The binder, an antibody Fv, covers a largely acidic surface of loops and helices on a DUF5615 domain-containing protein from Clostridia. All structures and binding outcomes here are computed, not measured.

Target sequence: MNFVADESVDRDIVIAIRSSGHMVTYVAEMEPGITDEVVLNLANKLQAVLITSDKDFGEIVFRQGRVAAGVVLVRLMALSQETKARLVAGELNKHLDELRGAFSVITRNRLRIRKMR

Starting binder: VH: QVQLVQSGAEVKETGESLNISCKVSGNSKSGRAISWVRQMPGNGLEWMGRIYQNSGIINYRPSFQGHVTISADKSTSTAYLQWRSLKASDTAMYYCARRIRYFSKDSNGLIDVRIWGQGTMVTVSS VL: EIVMTQSPLTLPVTPGAPASISCRSSQSVLNEFGIDMLDWYLQKPGQSPQLLIYLASNRASGVPDRFSGSGSGTDFTLKISRVEAEDVGVYYCMQHIKLQDFGQGTRLEIK

Folding the sequences together gives this model.
Amino acid sequence: MNFVADESVDRDIVIAIRSSGHMVTYVAEMEPGITDEVVLNLANKLQAVLITSDKDFGEIVFRQGRVAAGVVLVRLMALSQETKARLVAGELNKHLDELRGAFSVITRNRLRIRKMR
Amino acid sequence: QVQLVQSGAEVKETGESLNISCKVSGNSKSGRAISWVRQMPGNGLEWMGRIYQNSGIINYRPSFQGHVTISADKSTSTAYLQWRSLKASDTAMYYCARRIRYFSKDSNGLIDVRIWGQGTMVTVSS
Amino acid sequence: EIVMTQSPLTLPVTPGAPASISCRSSQSVLNEFGIDMLDWYLQKPGQSPQLLIYLASNRASGVPDRFSGSGSGTDFTLKISRVEAEDVGVYYCMQHIKLQDFGQGTRLEIK
């Protein structure tokens, strides 16, 4: 599956998703001048799910339908980088068929899925 | 809202080390990069480099690589600019800057806006 | 890196008169998505720089409509339709397609 992760996502999370066999385009590794608009257009060109830890960004992007493949919001607090990475990769792999077109929120205990209203 | 608060002015001698800081205050969750910009006395703005706190990725302007170290502490939302050995030519005003997201319905809803710290004056005497 | 050349370097202007500042880049700042990665900043005396225009032609929030940006590729212009006393300061263009580079600055003065 194709993902685009913005710069709010920890590097260890990106590495773990890649190690699970997914393609992740990570904004922090891209050209310095790239804008959010370019990132969102790239996500649609790649048919990629957007991953972000920025709640306001994730919610606006989803409500406005800016990324057709869906949005994953990571809401993890007070965990080691290693634990966050394993949890995110595990939840994404467990629920792959449910991510497209959805707004999915990963918290410490579970993945929550919201549909377009 | 989100502000960048820099450490105070420094008066140093050639050869001394220095660490200046830039703290993000307010309710920022974006993980956007923090850049450092130098302004030598009577001169224009010069981008030095940037750091992404969440990835640890650092980009330097080639002319500054090896002369300064950019770092960050994610737990305190603070970026640093460090010298191991100051030169008289390091006398300058140093700004940090960061992009923030601004959401507007009239312009696709998403705009990158750059905000700046107040500046840290560094004076290095020989 | 990309050399950003501004002209003029000093711009004396009568209050109420128009002003125009040119910025030329040594390489195109137009990205693969058709977006010009060129911003304009104003540094008022004793202040940090502040954003005026982003992506060549878009006014930042709170910037008066007497400010406008135009151009594409390698040639950009900032215009002020009627200069006011509060517009005094140094204007910088900045490219951000490859790292970041500022122009030399244009010092706007009231004469």
């Amino acid at each position: 599956m194709n993902f685009v992760a913005d710069e709010s996502v920890d590097r260890d999370i990106v590495i773990a998703i890649r190690s699970s066999g997914h393609m992740v385009t990570y904004v922090a590794e891209m050209e310095p001048g790239i804008t959010d608009e370019v990132v969102l257009n790239l996500a649609n060109k790649l048919q990629a799910v957007l991953i972000t830890s920025d709640k306001d960004f994730g919610e606006i992007v989803f409500r406005q339908g800016r990324v057709a493949a869906g949005v994953v919001l990571v809401r993890l607090m007070a965990l080691s980088q290693e634990t966050k990475a394993r949890l995110v990769a595990g939840e994404l792999n467990k629920h792959l068929d449910e991510l497209r077109g959805a707004f999915s929120v990963i918290t410490r205990n579970r993945l929550r899925i919201r549909k377009m209203r | 809202q989100v502000q960048l608060v820099q450490s105070g002015a420094e008066v140093k001698e050639t050869g001394e080390s220095l660490n200046i800081s830039c703290k993000v205050s307010g309710n920022s969750k974006s993980g956007r990069a923090i850049s450092w910009v130098r302004q030598m006395p009577g001169n224009g703005l010069e981008w030095m480099g940037r750091i992404y706190q969440n990835s640890g990725i650092i980009n330097y302007r080639p002319s500054f690589q090896g002369h300064v170290t950019i770092s960050a502490d994610k737990s305190t939302s603070t970026a640093y600019l460090q010298w191991r050995s100051l030169k008289a030519s390091d006398t300058a005003m140093y700004y940090c800057a960061r992009r923030i997201r601004y959401f507007s319905k009239d312009s696709n809803g998403l705009i990158d806006v750059r905000i700046w710290g107040q500046g840290t004056m560094v004076t290095v005497s020989s | 890196e990309i050399v950003m050349t501004q002209s003029p370097l000093t711009l004396p202007v009568t209050p109420g008169a128009p002003a125009s500042i040119s910025c030329r880049s040594s390489q195109s700042v137009l990205n693969e998505f058709g977006i010009d990665m060129l911003d304009w900043y104003l540094q008022k005396p004793g202040q940090s720089p502040q954003l005026l225009i982003y992506l060549a032609s878009n006014r930042a929030s709170g910037v008066p409509d007497r400010f406008s940006g135009s151009g594409s590729g390698t040639d950009f212009t900032l215009k002020i339709s009627r200069v006011e006393a509060e517009d005094v300061g140094v204007y910088y263009c900045m490219q951000h397609i490859k790292l970041q580079d500022f122009g030399q600055g244009t010092r706007l003065e009231i004469k």

Binder residues are marked HC (heavy chain) or LC (light chain) and numbered sequentially along each chain; unmarked residues are the target's. Each step mutates the parent sequence, the best design so far, and is compared with it.

## Step 1

Against the target, HC G31→D + HC N54→Q + LC F33→Y + LC I97→L makes for a far worse predicted binder. In the parent, HC N54 in CDR-H2 hydrogen-bonds to the backbone of E7 and S8, and LC F33 rests against V38. The variant has no reliable pose. A longer amide may overshoot those backbone groups, and HC D31 could repel nearby E7.

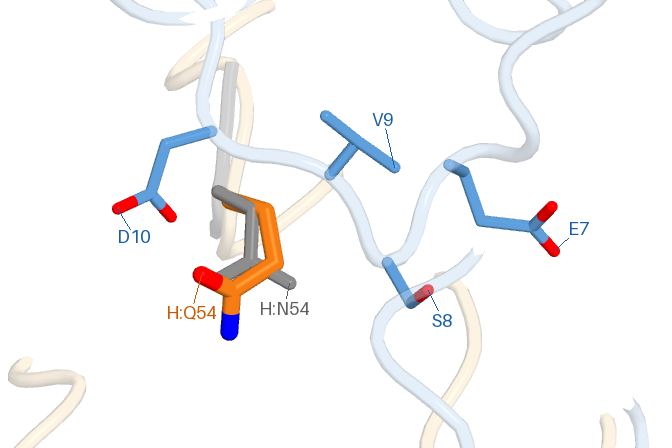
HC N54→Q beside E7, S8, V9 and D10, with the old side chain gray, the new one orange and the target's residues blue. Each close-up shows one of several predicted models, with close polar atoms joined by dashes; the text counts only contacts that most of the models share.

## Step 2

HC G31→A + HC I57→S on the target: a large predicted impairment. HC G31 in CDR-H1 skims E7 and S8, while HC I57 in CDR-H2 lies against A28 and E29. The variant cannot be placed with confidence. Serine offers less nonpolar surface, and alanine may restrict a loop that needs glycine's flexibility.

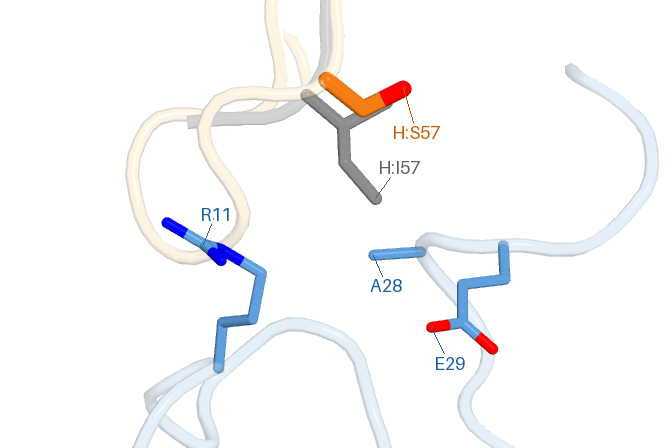
HC I57→S with R11, A28 and E29.

## Step 3

As modelled, HC K29→S + HC Y52→S + HC S55→A + LC I35→F is a gain for binding, and it becomes the parent. In CDR-L1, LC F35 spreads across E37, V38 and N41, where isoleucine only grazed V38. HC S52 gives up tyrosine's close packing with E7 and A28, HC A55 keeps the Y26 contact, and HC S29 loses lysine's marginal contacts. Broader aromatic coverage of the helix may help, but no mutation is isolated.

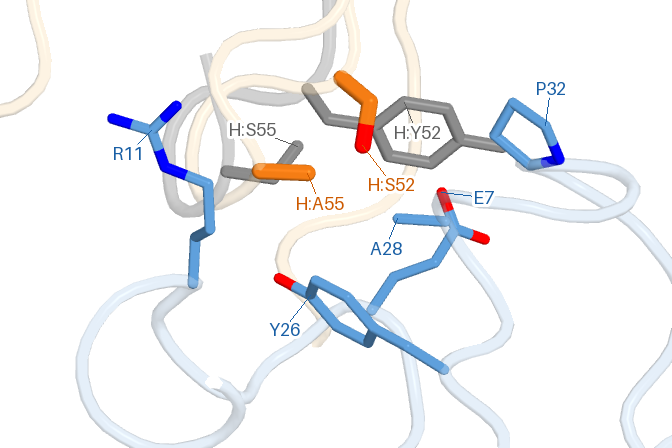
HC S55→A and HC Y52→S with E7, Y26, A28 and P32.

## Step 4

The HC A55→Y + HC R101→L + LC E32→L + LC Y54→F variant is predicted to bind far more weakly than the parent. It yields no dependable pose. HC R101 in CDR-H3 forms salt bridges with D6, D36 and D54, which leucine cannot replace. Tyrosine may also crowd Y26, whereas the replaced LC residues make only faint contacts.

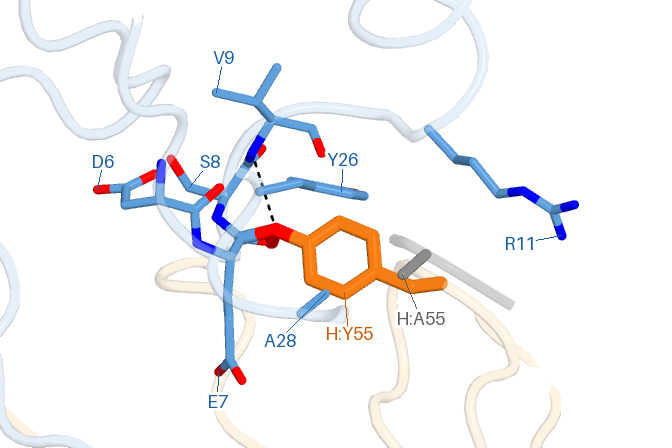
HC A55→Y with R11, Y26 and A28.

## Step 5

HC R32→H + HC S52→N + HC I57→V + HC R101→L greatly weakens predicted binding. Again the pose is unresolved. Besides the HC R101 salt bridges, the variant gives up the arginine at HC 32 that pairs with E7 and D36. Histidine is shorter and mostly neutral, so these acids probably lack partners.

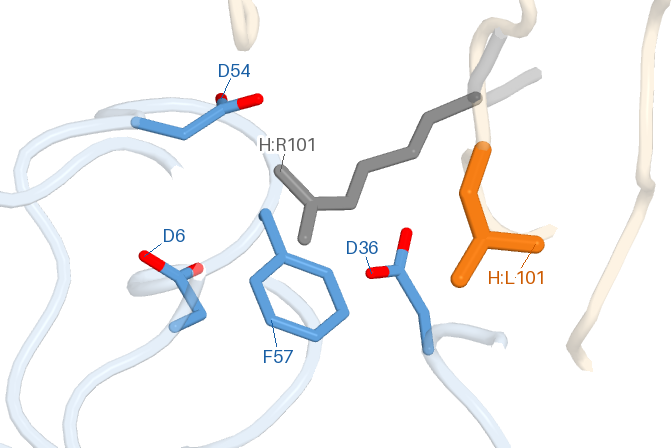
HC R101→L with D6, D36, D54 and F57.

## Step 6

Against the target, HC A55→V + HC G109→K + LC Y54→I + LC L55→I makes for a far worse modelled binder. HC V55 adds A28 to its Y26 contact, and HC K109 brushes E37 where glycine brushed Q64. LC I54 loses a faint T35 contact, while LC I55 stays against T35. These modest changes do not explain so large a drop.

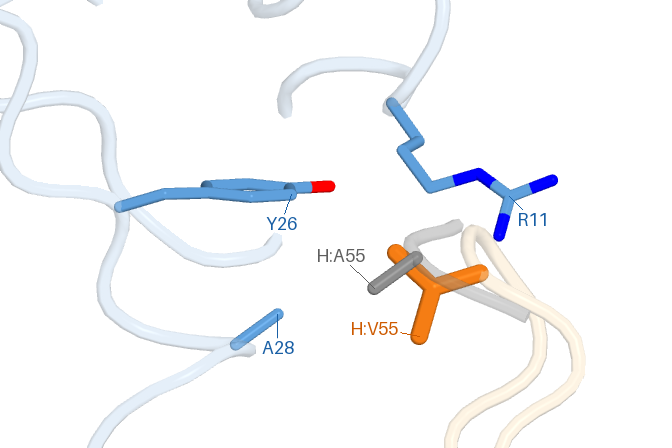
HC A55→V with R11, Y26 and A28.

## Step 7

HC S30→K + HC R99→E + HC G109→D + LC I97→Y on the target: a severe predicted impairment. HC R99 in CDR-H3 hydrogen-bonds to the G33 backbone and lies against T35; glutamate does neither. HC K30 loses the backbone hydrogen bond to S8, and LC Y97 remains peripheral. Added negative charge in CDR-H3 probably suits this acidic surface poorly.

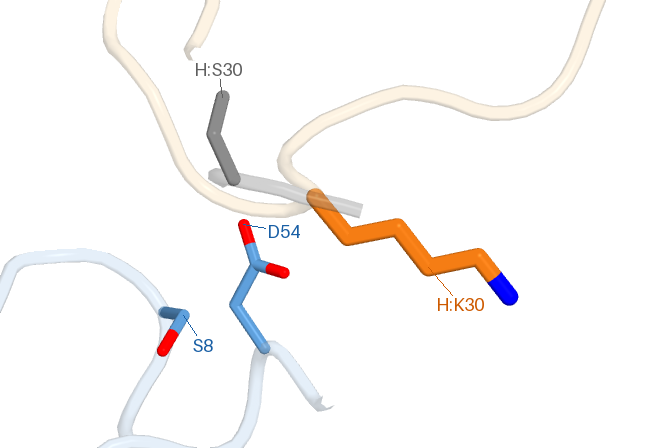
HC S30→K with S8 and D54.

## Step 8

By prediction, HC S29→I + HC S52→E is a loss for binding. HC 29 stays clear of the target. HC E52, like the serine it replaces, only grazes E7 and A28, but it brings a negative charge near E7. Repulsion is plausible, and the CDR-H1 backbone hydrogen bonds to E7 and S8 disappear.

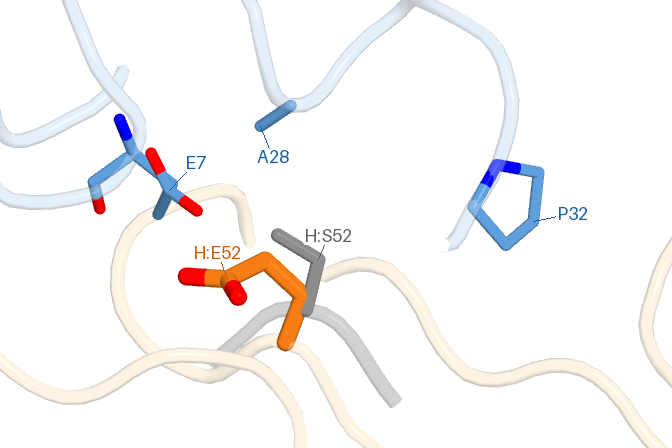
HC S52→E with E7, A28 and P32.

## Step 9

The HC S29→A + HC A33→N variant is a weaker predicted binder than the parent. HC A33 in CDR-H1 bonds to E7 through its backbone and sits against P32. Asparagine hydrogen-bonds to E7 and the P32 backbone, while HC A29 makes no contact. HC S30 loses its bond to S8, so the larger side chain may displace the loop.

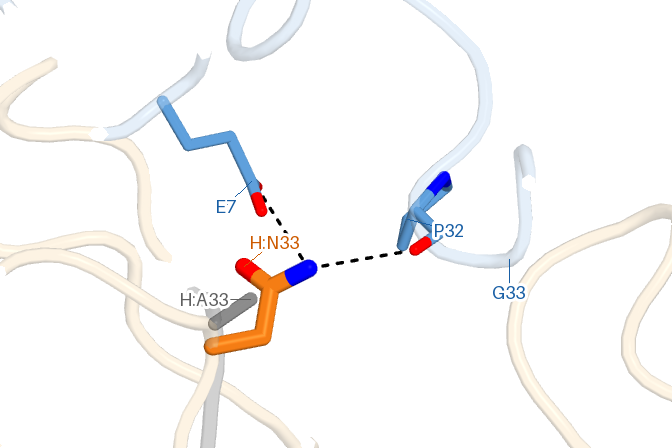
HC A33→N with E7, P32 and G33.

## Step 10

HC S29→G + HC S30→A + HC N54→G + HC G109→A weakens modelled binding. HC G54 keeps the backbone bond to R11, but lacks the amide that held the E7 and S8 backbone. HC A30 loses its S8 bond, and the other mutations alter only marginal contacts. New salt bridges to E7 from HC R50 and HC R99 apparently do not compensate.

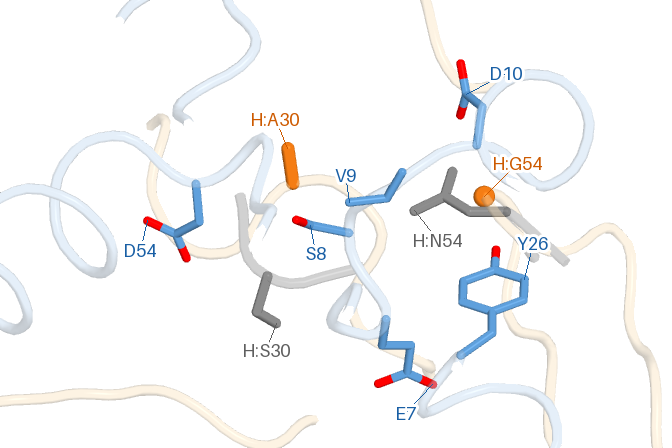
HC N54→G and HC S30→A with E7, S8, D10 and D54.

## Step 11

Against the target, HC S30→V + LC N31→S makes for a worse predicted binder. HC V30 merely brushes S8 instead of hydrogen-bonding to its backbone, and LC S31 loses a light touch on V38. Branched valine may distort CDR-H1.

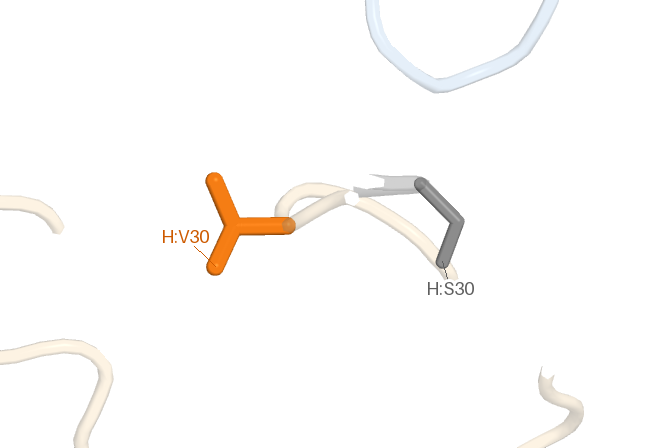
HC S30→V, with the old binder laid onto the new pose and no target residue close enough to draw.

## Step 12

HC A33→G + HC D112→Q on the target: a predicted improvement, carried forward as the parent. In CDR-H3, HC Q112 keeps aspartate's T35 contact and its bond to the D36 backbone, without placing a negative charge beside D36. HC G33 only grazes E7, but HC R50 now forms a salt bridge with that residue and HC S52 a hydrogen bond. Charge relief and extra room may both contribute.

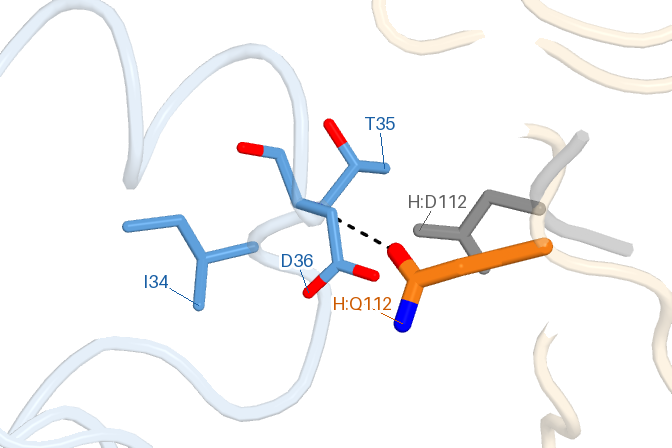
HC D112→Q with I34, T35 and D36.

## Step 13

As computed, HC V113→A + HC R114→E is a gain for binding, and it becomes the parent. Neither CDR-H3 position contacts the target consistently, before or after. Elsewhere, the HC G33 backbone bonds to E7 and LC F35 regains V38 and N41, while HC R99 loses its bonds to the G33 and I34 backbone. The effect is presumably indirect, perhaps through loop shape.

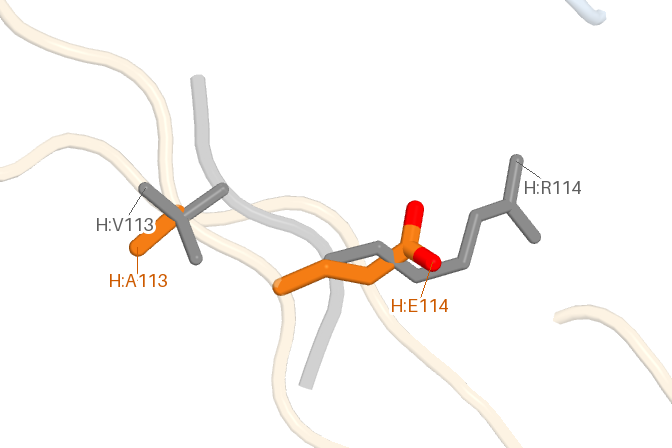
HC V113→A and HC R114→E, with no target residue close enough to draw.

## Step 14

The HC S52→T + LC F35→Y variant is predicted to bind far more weakly than the parent. LC Y35 retains E37 and V38 and hydrogen-bonds to N41. HC T52, however, loses serine's hydrogen bond to E7, and the HC G33 bond to E7 also goes. Threonine's methyl group may crowd this site, though the tyrosine could share responsibility.

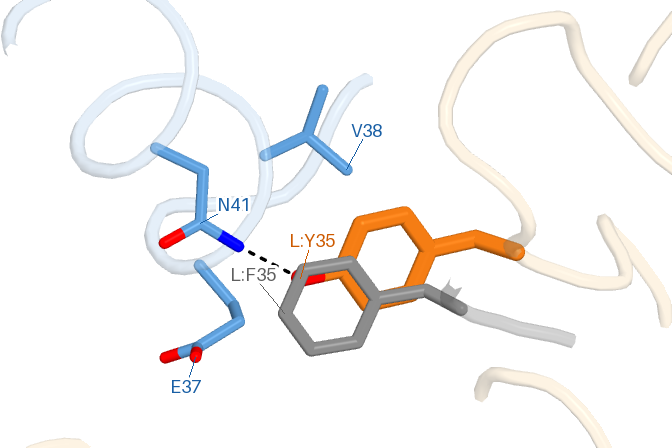
LC F35→Y with E37, V38 and N41.

## Step 15

HC G33→H + LC E32→Q sharply weakens predicted binding. HC H33 loses the backbone bond to E7, and the salt bridge from HC R50 to E7 breaks, consistent with crowding. In CDR-L1, neutral LC Q32 gives up glutamate's salt bridge with K45.

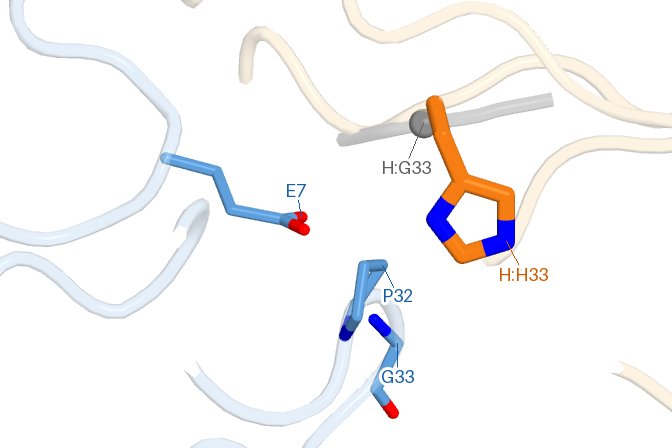
HC G33→H with E7, P32 and G33.

## Step 16

Against the target, HC G31→V + HC S52→F + HC I57→L + HC L110→H makes for a far worse predicted binder. No credible pose emerges. Phenylalanine cannot supply the hydrogen bond from HC S52 to E7, and histidine is a more polar partner for F57 than HC L110. The other mutations may disturb the fit around S8 and A28.

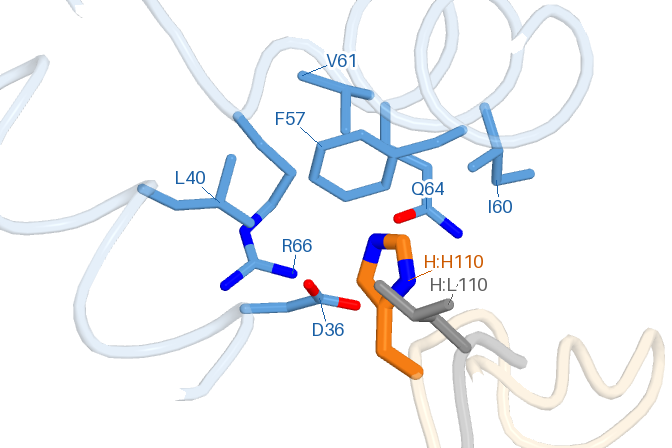
HC L110→H with L40, F57 and I60.

## Final design and target preferences

The best design comes from step 13 and is predicted to bind far better than the starting binder, with a confidently modelled interface. It carries HC K29→S + HC A33→G + HC Y52→S + HC S55→A + HC D112→Q + HC V113→A + HC R114→E + LC I35→F.

Final binder: VH: QVQLVQSGAEVKETGESLNISCKVSGNSSSGRGISWVRQMPGNGLEWMGRISQNAGIINYRPSFQGHVTISADKSTSTAYLQWRSLKASDTAMYYCARRIRYFSKDSNGLIQAEIWGQGTMVTVSS VL: EIVMTQSPLTLPVTPGAPASISCRSSQSVLNEFGFDMLDWYLQKPGQSPQLLIYLASNRASGVPDRFSGSGSGTDFTLKISRVEAEDVGVYYCMQHIKLQDFGQGTRLEIK

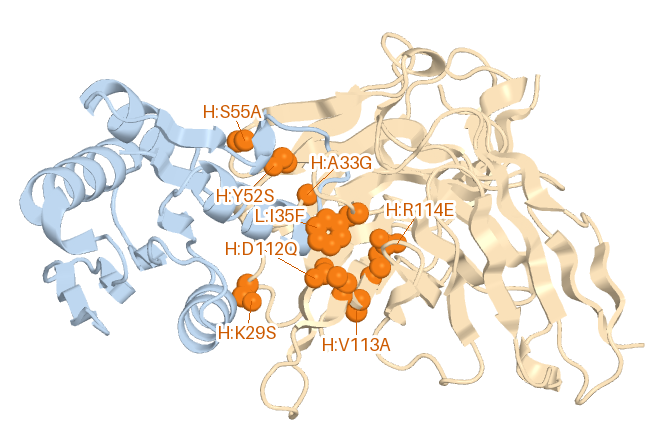
The final complex, with the target pale blue, the binder pale orange and side chains that differ from the start as orange spheres.

The predictions favor positive side chains facing the target's acids: HC R101 at D6, D36 and D54, HC R32 at D36, HC R50 at E7 and HC K74 at D10. Near D36 they favor neutral HC Q112, and opposite K45, acidic LC E32. Around E7, they favor small HC G33 and HC S52, with HC N54 bonding to the target backbone.

Nonpolar side chains complete the modelled interface: HC F103 and HC L110 on F57, HC A55 on Y26, HC I57 on A28 and E29, and LC F33 and LC F35 on the helix around V38 and N41.

Because mutations always come in groups, individual effects remain inferred. The predictions disfavor removing interface arginines, placing acids against the acidic patch, replacing HC G31, and enlarging HC 33 or HC 52 beside E7.